Substitutions in a minibinder against a CENP-V/GFA domain-containing protein

The target is a CENP-V/GFA domain-containing protein.

Target sequence: MTAAAEKLSGGCLCGAVRFAAVAEKREMDVCHCNMCRRWSGGVLMTVPCTDVEVADDTQLGVYPSSEWGERVFCRACGTSLFWRQRSGEGHVAVAFPSLDNAVGLAFAEEIFIDEKPELYAFVGERRRKTGEQVIAEFHAAQEGRQ

Starting binder: QQYPKFSGKQKEYLRVLKEMHDAKMEVKQEIKEGENTLPKEELRRLRRLYPHLYRLEYQLAIQF

All structures and binding outcomes described here are computed predictions, not measurements.

The first trial makes L49D in the second helix of the starting binder, our initial reference. For this variant, predicted binding is about unchanged. The leucine lies against target R145, whereas the aspartate only grazes it, and the salt bridges from binder E26 and E30 to R145 also disappear. This patch seems able to loosen at little cost, but nothing is gained overall, so L49 stays.

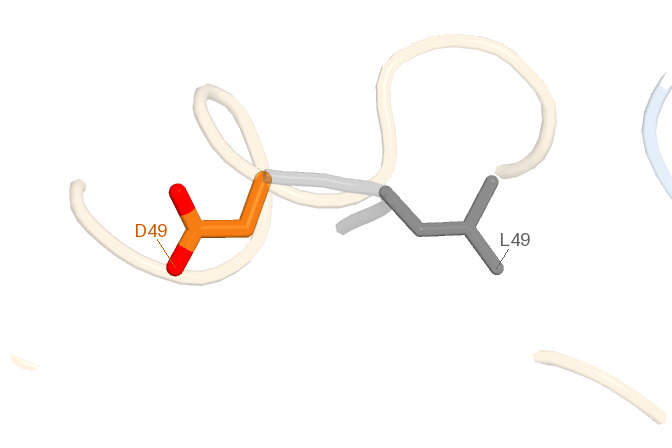
L49D, with the old binder laid onto the new pose; close-ups show the old side chain in gray, the new in orange and target residues, when near enough, in blue. These views use one predicted model apiece and draw its polar contacts as dashes; some don't hold up in repeat predictions, and the text doesn't count them.

The next trial pairs E19M with A23S in the first helix. In this variant, the modelled interaction is greatly weakened. Binder E19 and A23 both rest on target F138, and E19 hydrogen bonds to target H139. Methionine hardly reaches either residue, serine finds no steady partner, and the bridges to target R145 go again. Poorer coverage of F138 may be the cause, though the two substitutions cannot be separated.

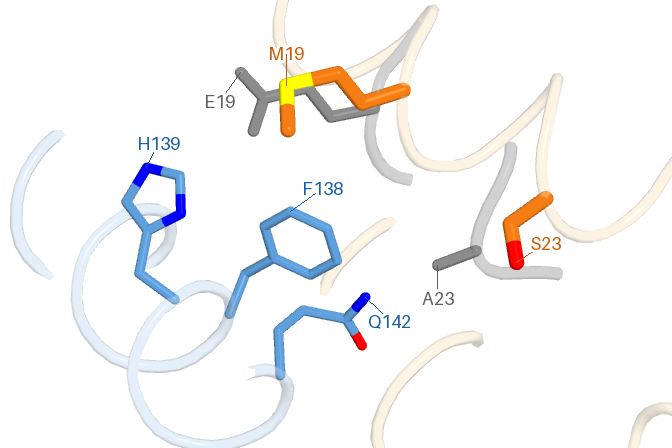
E19M and A23S beside target F138, H139 and Q142.

Assuming the binder acquires Q1Y, the complex is expected to be far less stable. The N-terminal glutamine leans on target P64, and with tyrosine there the binder cannot be placed reliably. That modest contact does not explain so large an effect.

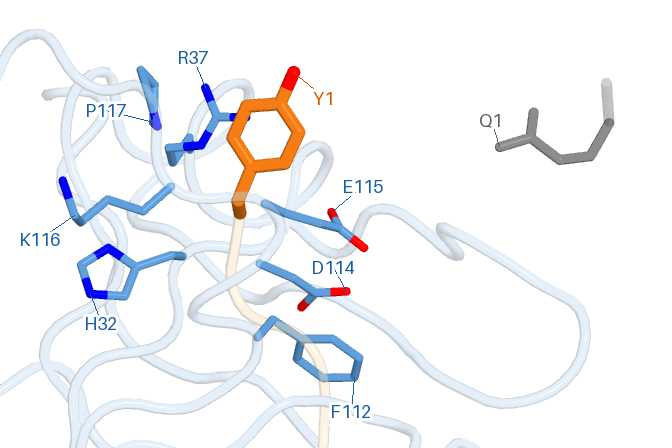
Q1Y laid onto the reference pose, with target H32, R37, F112, D114 and E115.

For the variant combining Y3F in the N-terminal loop with Y54R in the second helix, predicted binding deteriorates sharply. In the reference, Y3 lies along target P64, S66 and E67 and hydrogen bonds to target R86, while binder Y54 touches target G90. The variant has no trustworthy docked structure, so the new side chains offer no explanation. The starting binder remains the reference.

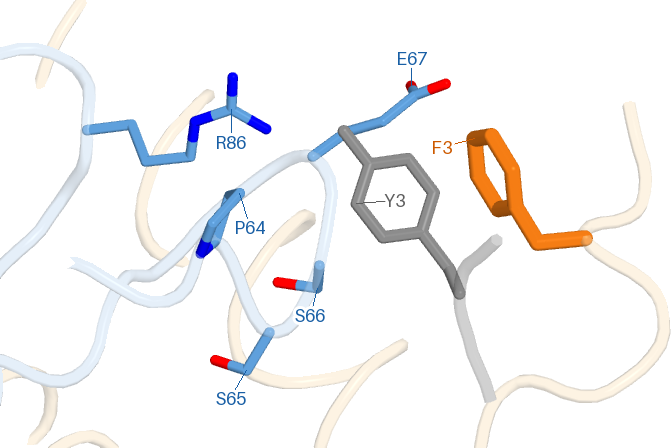
Y3F laid onto the reference pose, with target P64, S65, S66, E67 and R86.

In the E19D variant, the computed interaction is strengthened. Aspartate keeps the charge and the contact with target F138 but, being a methylene shorter, gives up the hydrogen bond to H139. Elsewhere, binder M20 gains packing on target V134 and binder Q2 a backbone hydrogen bond to target Y63, while binder E57 loses its bond to target Q85. The benefit may come from this resettling. E19D is carried forward as the reference.

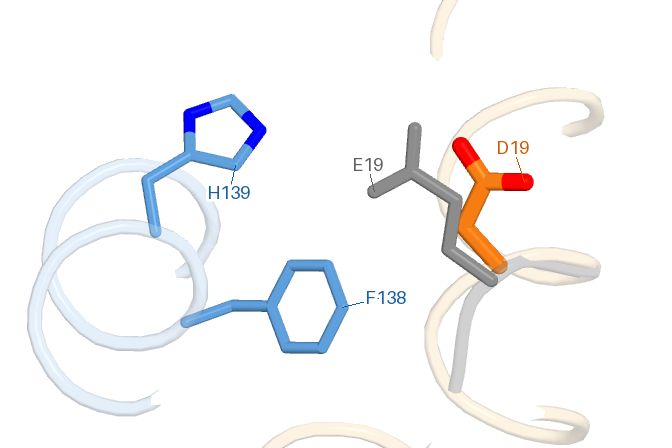
E19D beside target F138 and H139.

If the binder then takes F64S at its C-terminus, the complex is predicted to be much less stable. F64 makes backbone hydrogen bonds with target S65 and S66, which serine could in principle keep, yet no dependable binding mode emerges. Perhaps the phenyl ring helps hold the end of the chain in position.

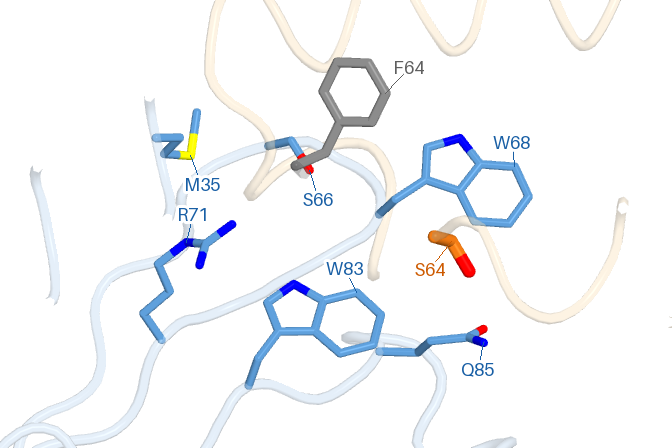
F64S laid onto the reference pose, among target M35, S66, W68, R71, W83 and Q85.

For the variant with Q63M and F64D, modelled binding deteriorates severely. Methionine sits on target C33 and F112, as the glutamine does. The aspartate looks well connected, with hydrogen bonds to target S65, S66 and W83 and a salt bridge to R71. However, the binder shifts, its Q2 letting go of target Y63 and its Y3 of target P64 and S66. The new polar contacts may not repay that displacement or the cost of desolvating a charge.

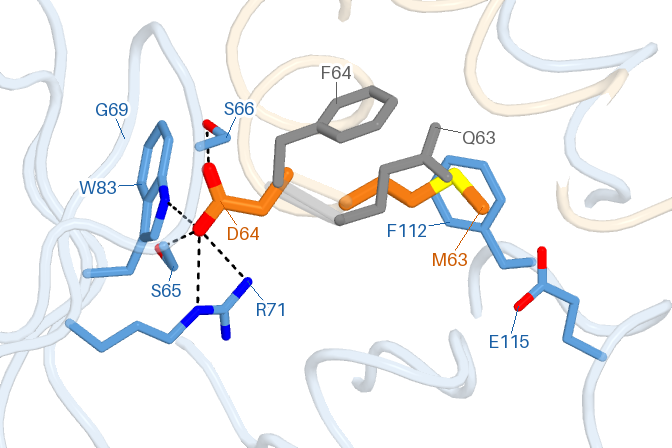
Q63M and F64D among target S65, S66, R71, W83 and F112.

Y3F and Y54R now return, on the reference containing E19D. In this variant, the predicted interaction is strengthened. Without its hydroxyl, F3 loses the bond to target R86 but lies along the whole target stretch from P64 to E67. R54 keeps the tyrosine's current contact with target H91 and adds a salt bridge to target E24, and binder K28 pairs with target E89. Both substitutions enter the reference, with the credit undivided. The same pair fares badly without E19D, so background matters, though the contacts do not show why.

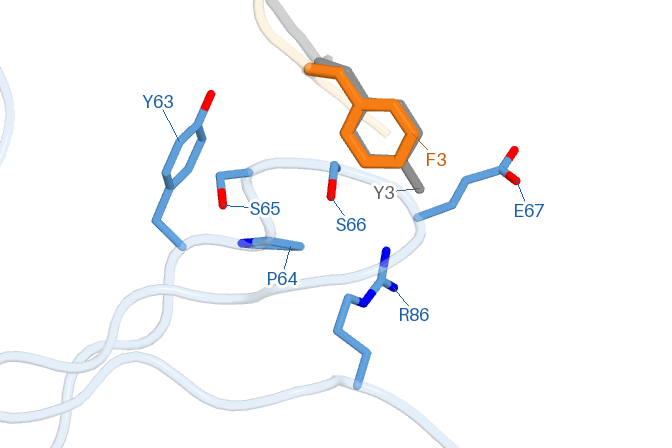
Y3F alongside target Y63, P64, S65, S66, E67 and R86.

Assuming the binder acquires E30Y in its first helix, the complex is expected to be about as stable as before. The salt bridge to target R145 is lost and the tyrosine makes no lasting contact, while binder E57 recovers its bond to target Q85. As with L49D, the bridge looks dispensable. The reference keeps E30.

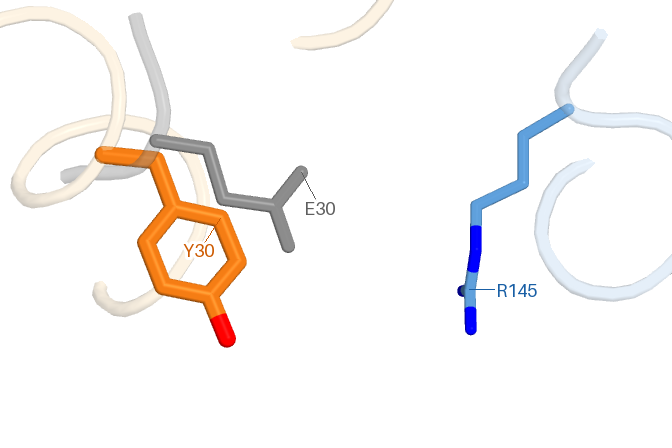
E30Y near target R145.

For the variant with L17M and Y50F, one in each helix, computed binding stays roughly level. Methionine replaces leucine against target W68, one aliphatic group for another on the indole, and neither ring at binder position 50 steadily touches the target. Added packing by binder L60 on target G131 and V134 may offset contacts lost by binder P4 and F6. Neither substitution is kept.

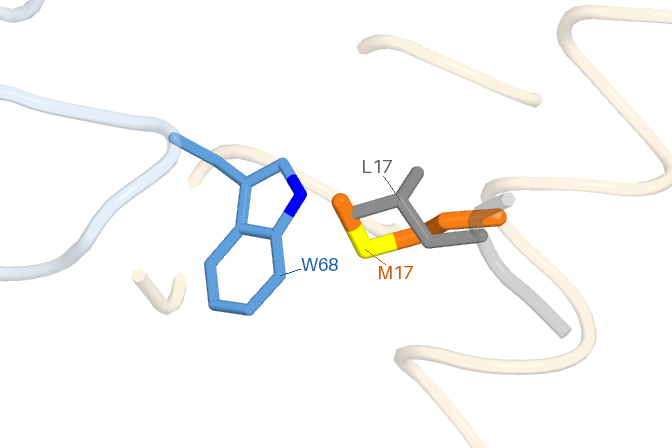
L17M beside target W68.

In the F64H variant, the predicted interaction is drastically weakened. As with serine, the binder's placement becomes uncertain, and with it the backbone bonds to target S65 and S66. Histidine is aromatic but smaller and more polar than phenylalanine, which suggests that a ring alone is not enough here.

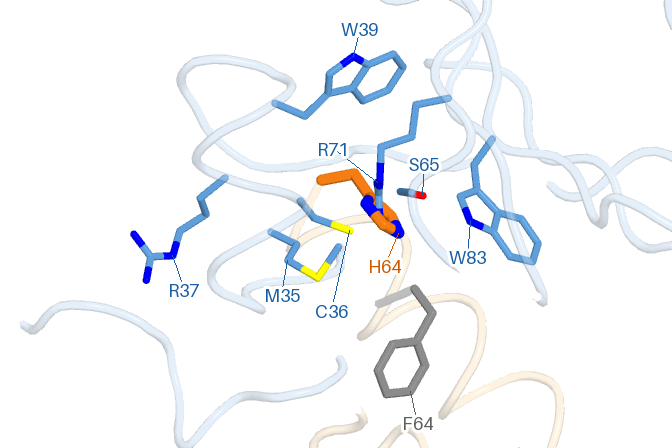
F64H laid onto the reference pose, among target M35, C36, S65, R71 and W83.

Should the binder acquire E30K, the modelled complex is far less stable. The glutamate pairs with target R145, whereas the lysine variant has no convincing pose. Losing the bridge cannot be the whole story, since E30Y loses it harmlessly. More plausibly, a positive charge here is repelled by the arginine.

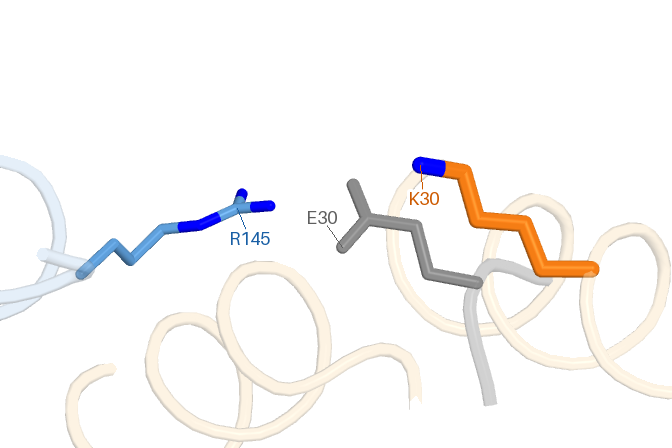
E30K laid onto the reference pose, near target R145.

For the variant with Y13L and Q63L, predicted binding deteriorates. In the first helix, Y13 spans target F112, G131 and I135, but leucine reaches only I135, and nearby binder K9 loses its salt bridge to target E132. L63 still rests on target C33 and F112, though without the glutamine's backbone hydrogen bond to R71. The missing tyrosine ring is the likelier cause, but the trial does not isolate it.

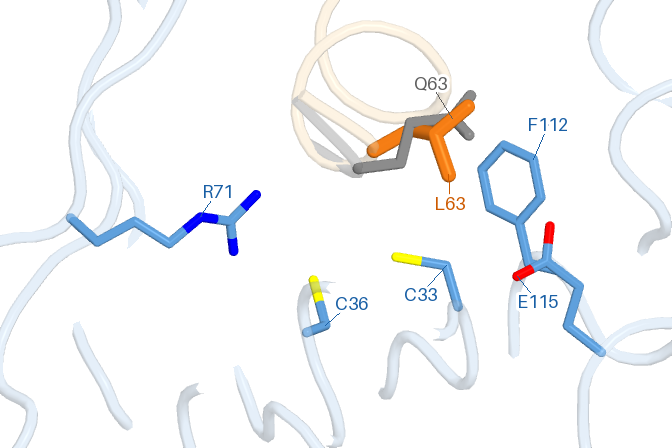
Q63L among target C33, C36, R71, F112 and E115.

In the variant with K28R and Q63R, the computed interaction is essentially preserved. R28 takes over the lysine's salt bridge to target E89. R63 stays on target C33 and F112, trading the backbone bond to R71 for a hydrogen bond to N34 and a salt bridge to E115. Such polar contacts compete with water, which may be why they bring no clear gain. The reference stands.

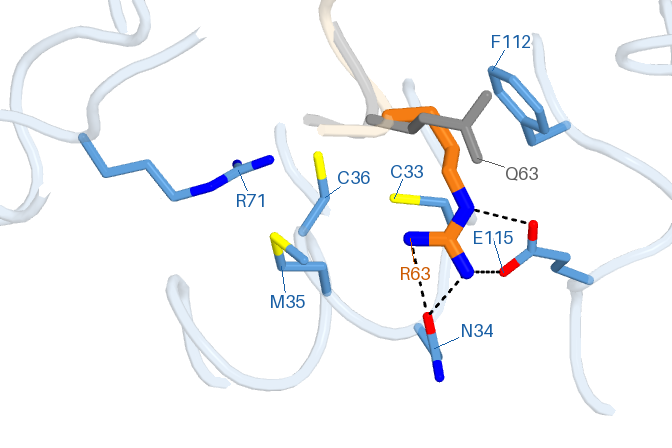
Q63R among target C33, N34, R71, F112 and E115.

Assuming the binder acquires Q59L and Q63A in its second helix, the complex is predicted to be more stable. L59 forgoes hydrogen bonds to target E109 and K129 but keeps the packing on I111 and V134, a hydrophobic surface that should suit leucine. Even alanine at position 63 still touches target C33 and F112. Binder L60 moves from target I135 to F112, binder K9 gains a bridge to target D114, and binder R54 adds a backbone bond to target H91. Either substitution could be responsible, and both join the reference.

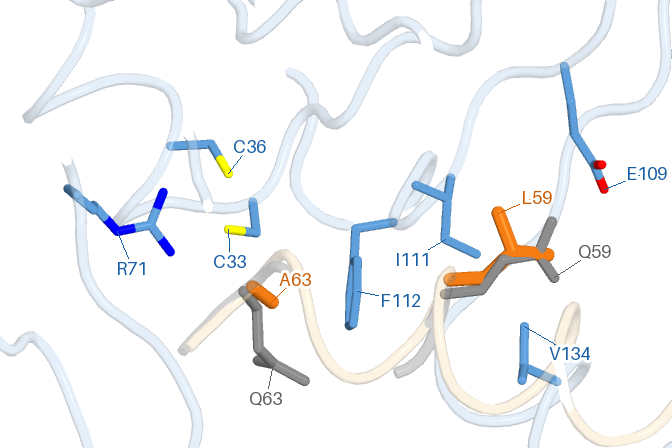
Q59L and Q63A with target C33, E109, I111, F112 and V134.

For the variant with L14D and F64W, modelled binding deteriorates. L14, in the first helix, only brushes target W68, while aspartate there brings a negative charge close to target E67. W64 retains the backbone bonds to target S65 and S66, but binder Q2 and F3 lose their hold on target Y63, P64 and E67. Charge repulsion, the bulkier ring or both may be loosening the N-terminal loop, and the pair is dropped.

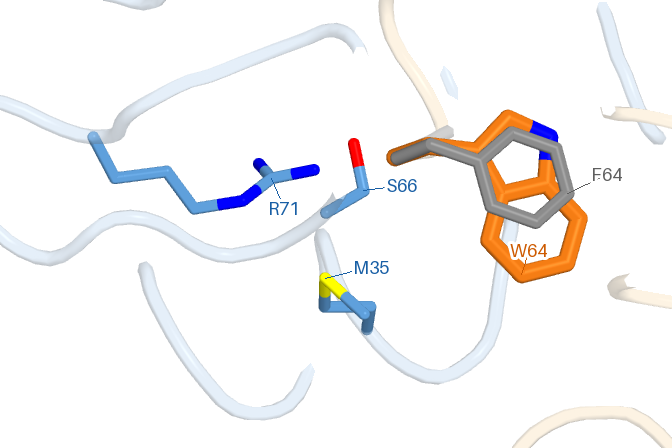
F64W beside target M35, S66 and R71.

In the R54K variant, the predicted interaction is about preserved. Lysine keeps the salt bridge to target E24 and the packing on H91, losing only the backbone hydrogen bond to that histidine. Either long, basic side chain appears to serve, and R54 stays.

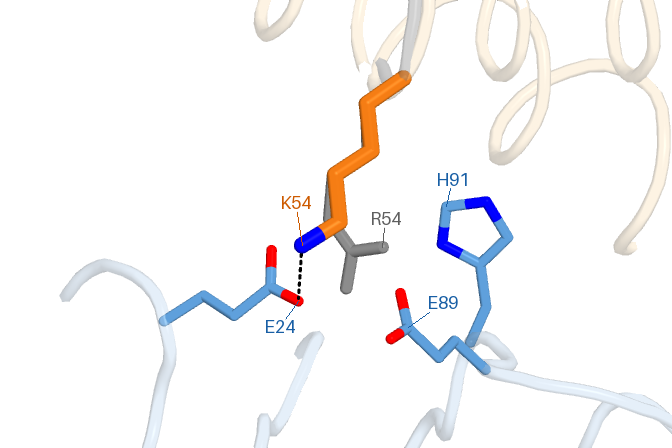
R54K with target E24, E89 and H91.

The best design overall carries Y3F, E19D, Y54R, Q59L and Q63A, and is predicted to bind far better than the starting binder, through a confidently modelled interface.

Final binder: QQFPKFSGKQKEYLRVLKDMHDAKMEVKQEIKEGENTLPKEELRRLRRLYPHLRRLEYLLAIAF

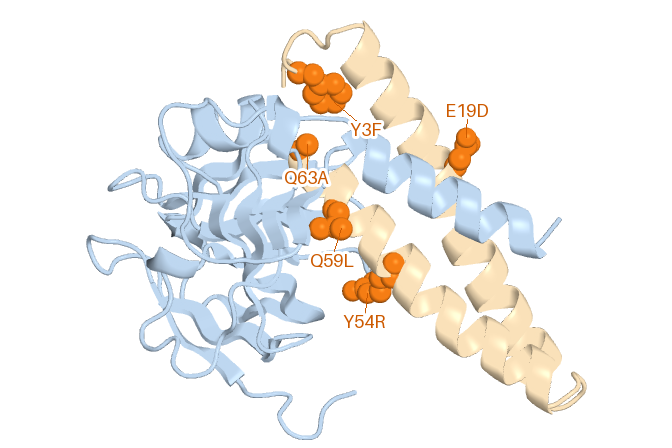
The whole final complex, with the target pale blue, the binder pale orange and the side chains that differ from the start as orange spheres.

The predictions favor a binder that covers the target's hydrophobic I111, F112, V134, I135 and F138 with Y13, V16, M20, A23 and leucines at 53, 56, 59 and 60, while binder Y58, A61 and I62 lie on the target strands around T46 and W83. They favor aspartate at binder position 19 and, with that in place, phenylalanine at 3 along the target's P64 to E67 loop together with arginine or lysine at 54 facing target E24. Alanine suffices at 63 alongside L59, and phenylalanine fares best of the residues tried at 64.

They disfavor smaller, polar residues at binder position 64, lysine at 30 opposite target R145, and tyrosine at 1. Less certainly, since the evidence comes from paired substitutions, they argue against shrinking Y13, uncovering target F138 or placing an acid near target E67. Extra salt bridges and hydrogen bonds do not by themselves ensure better predicted binding.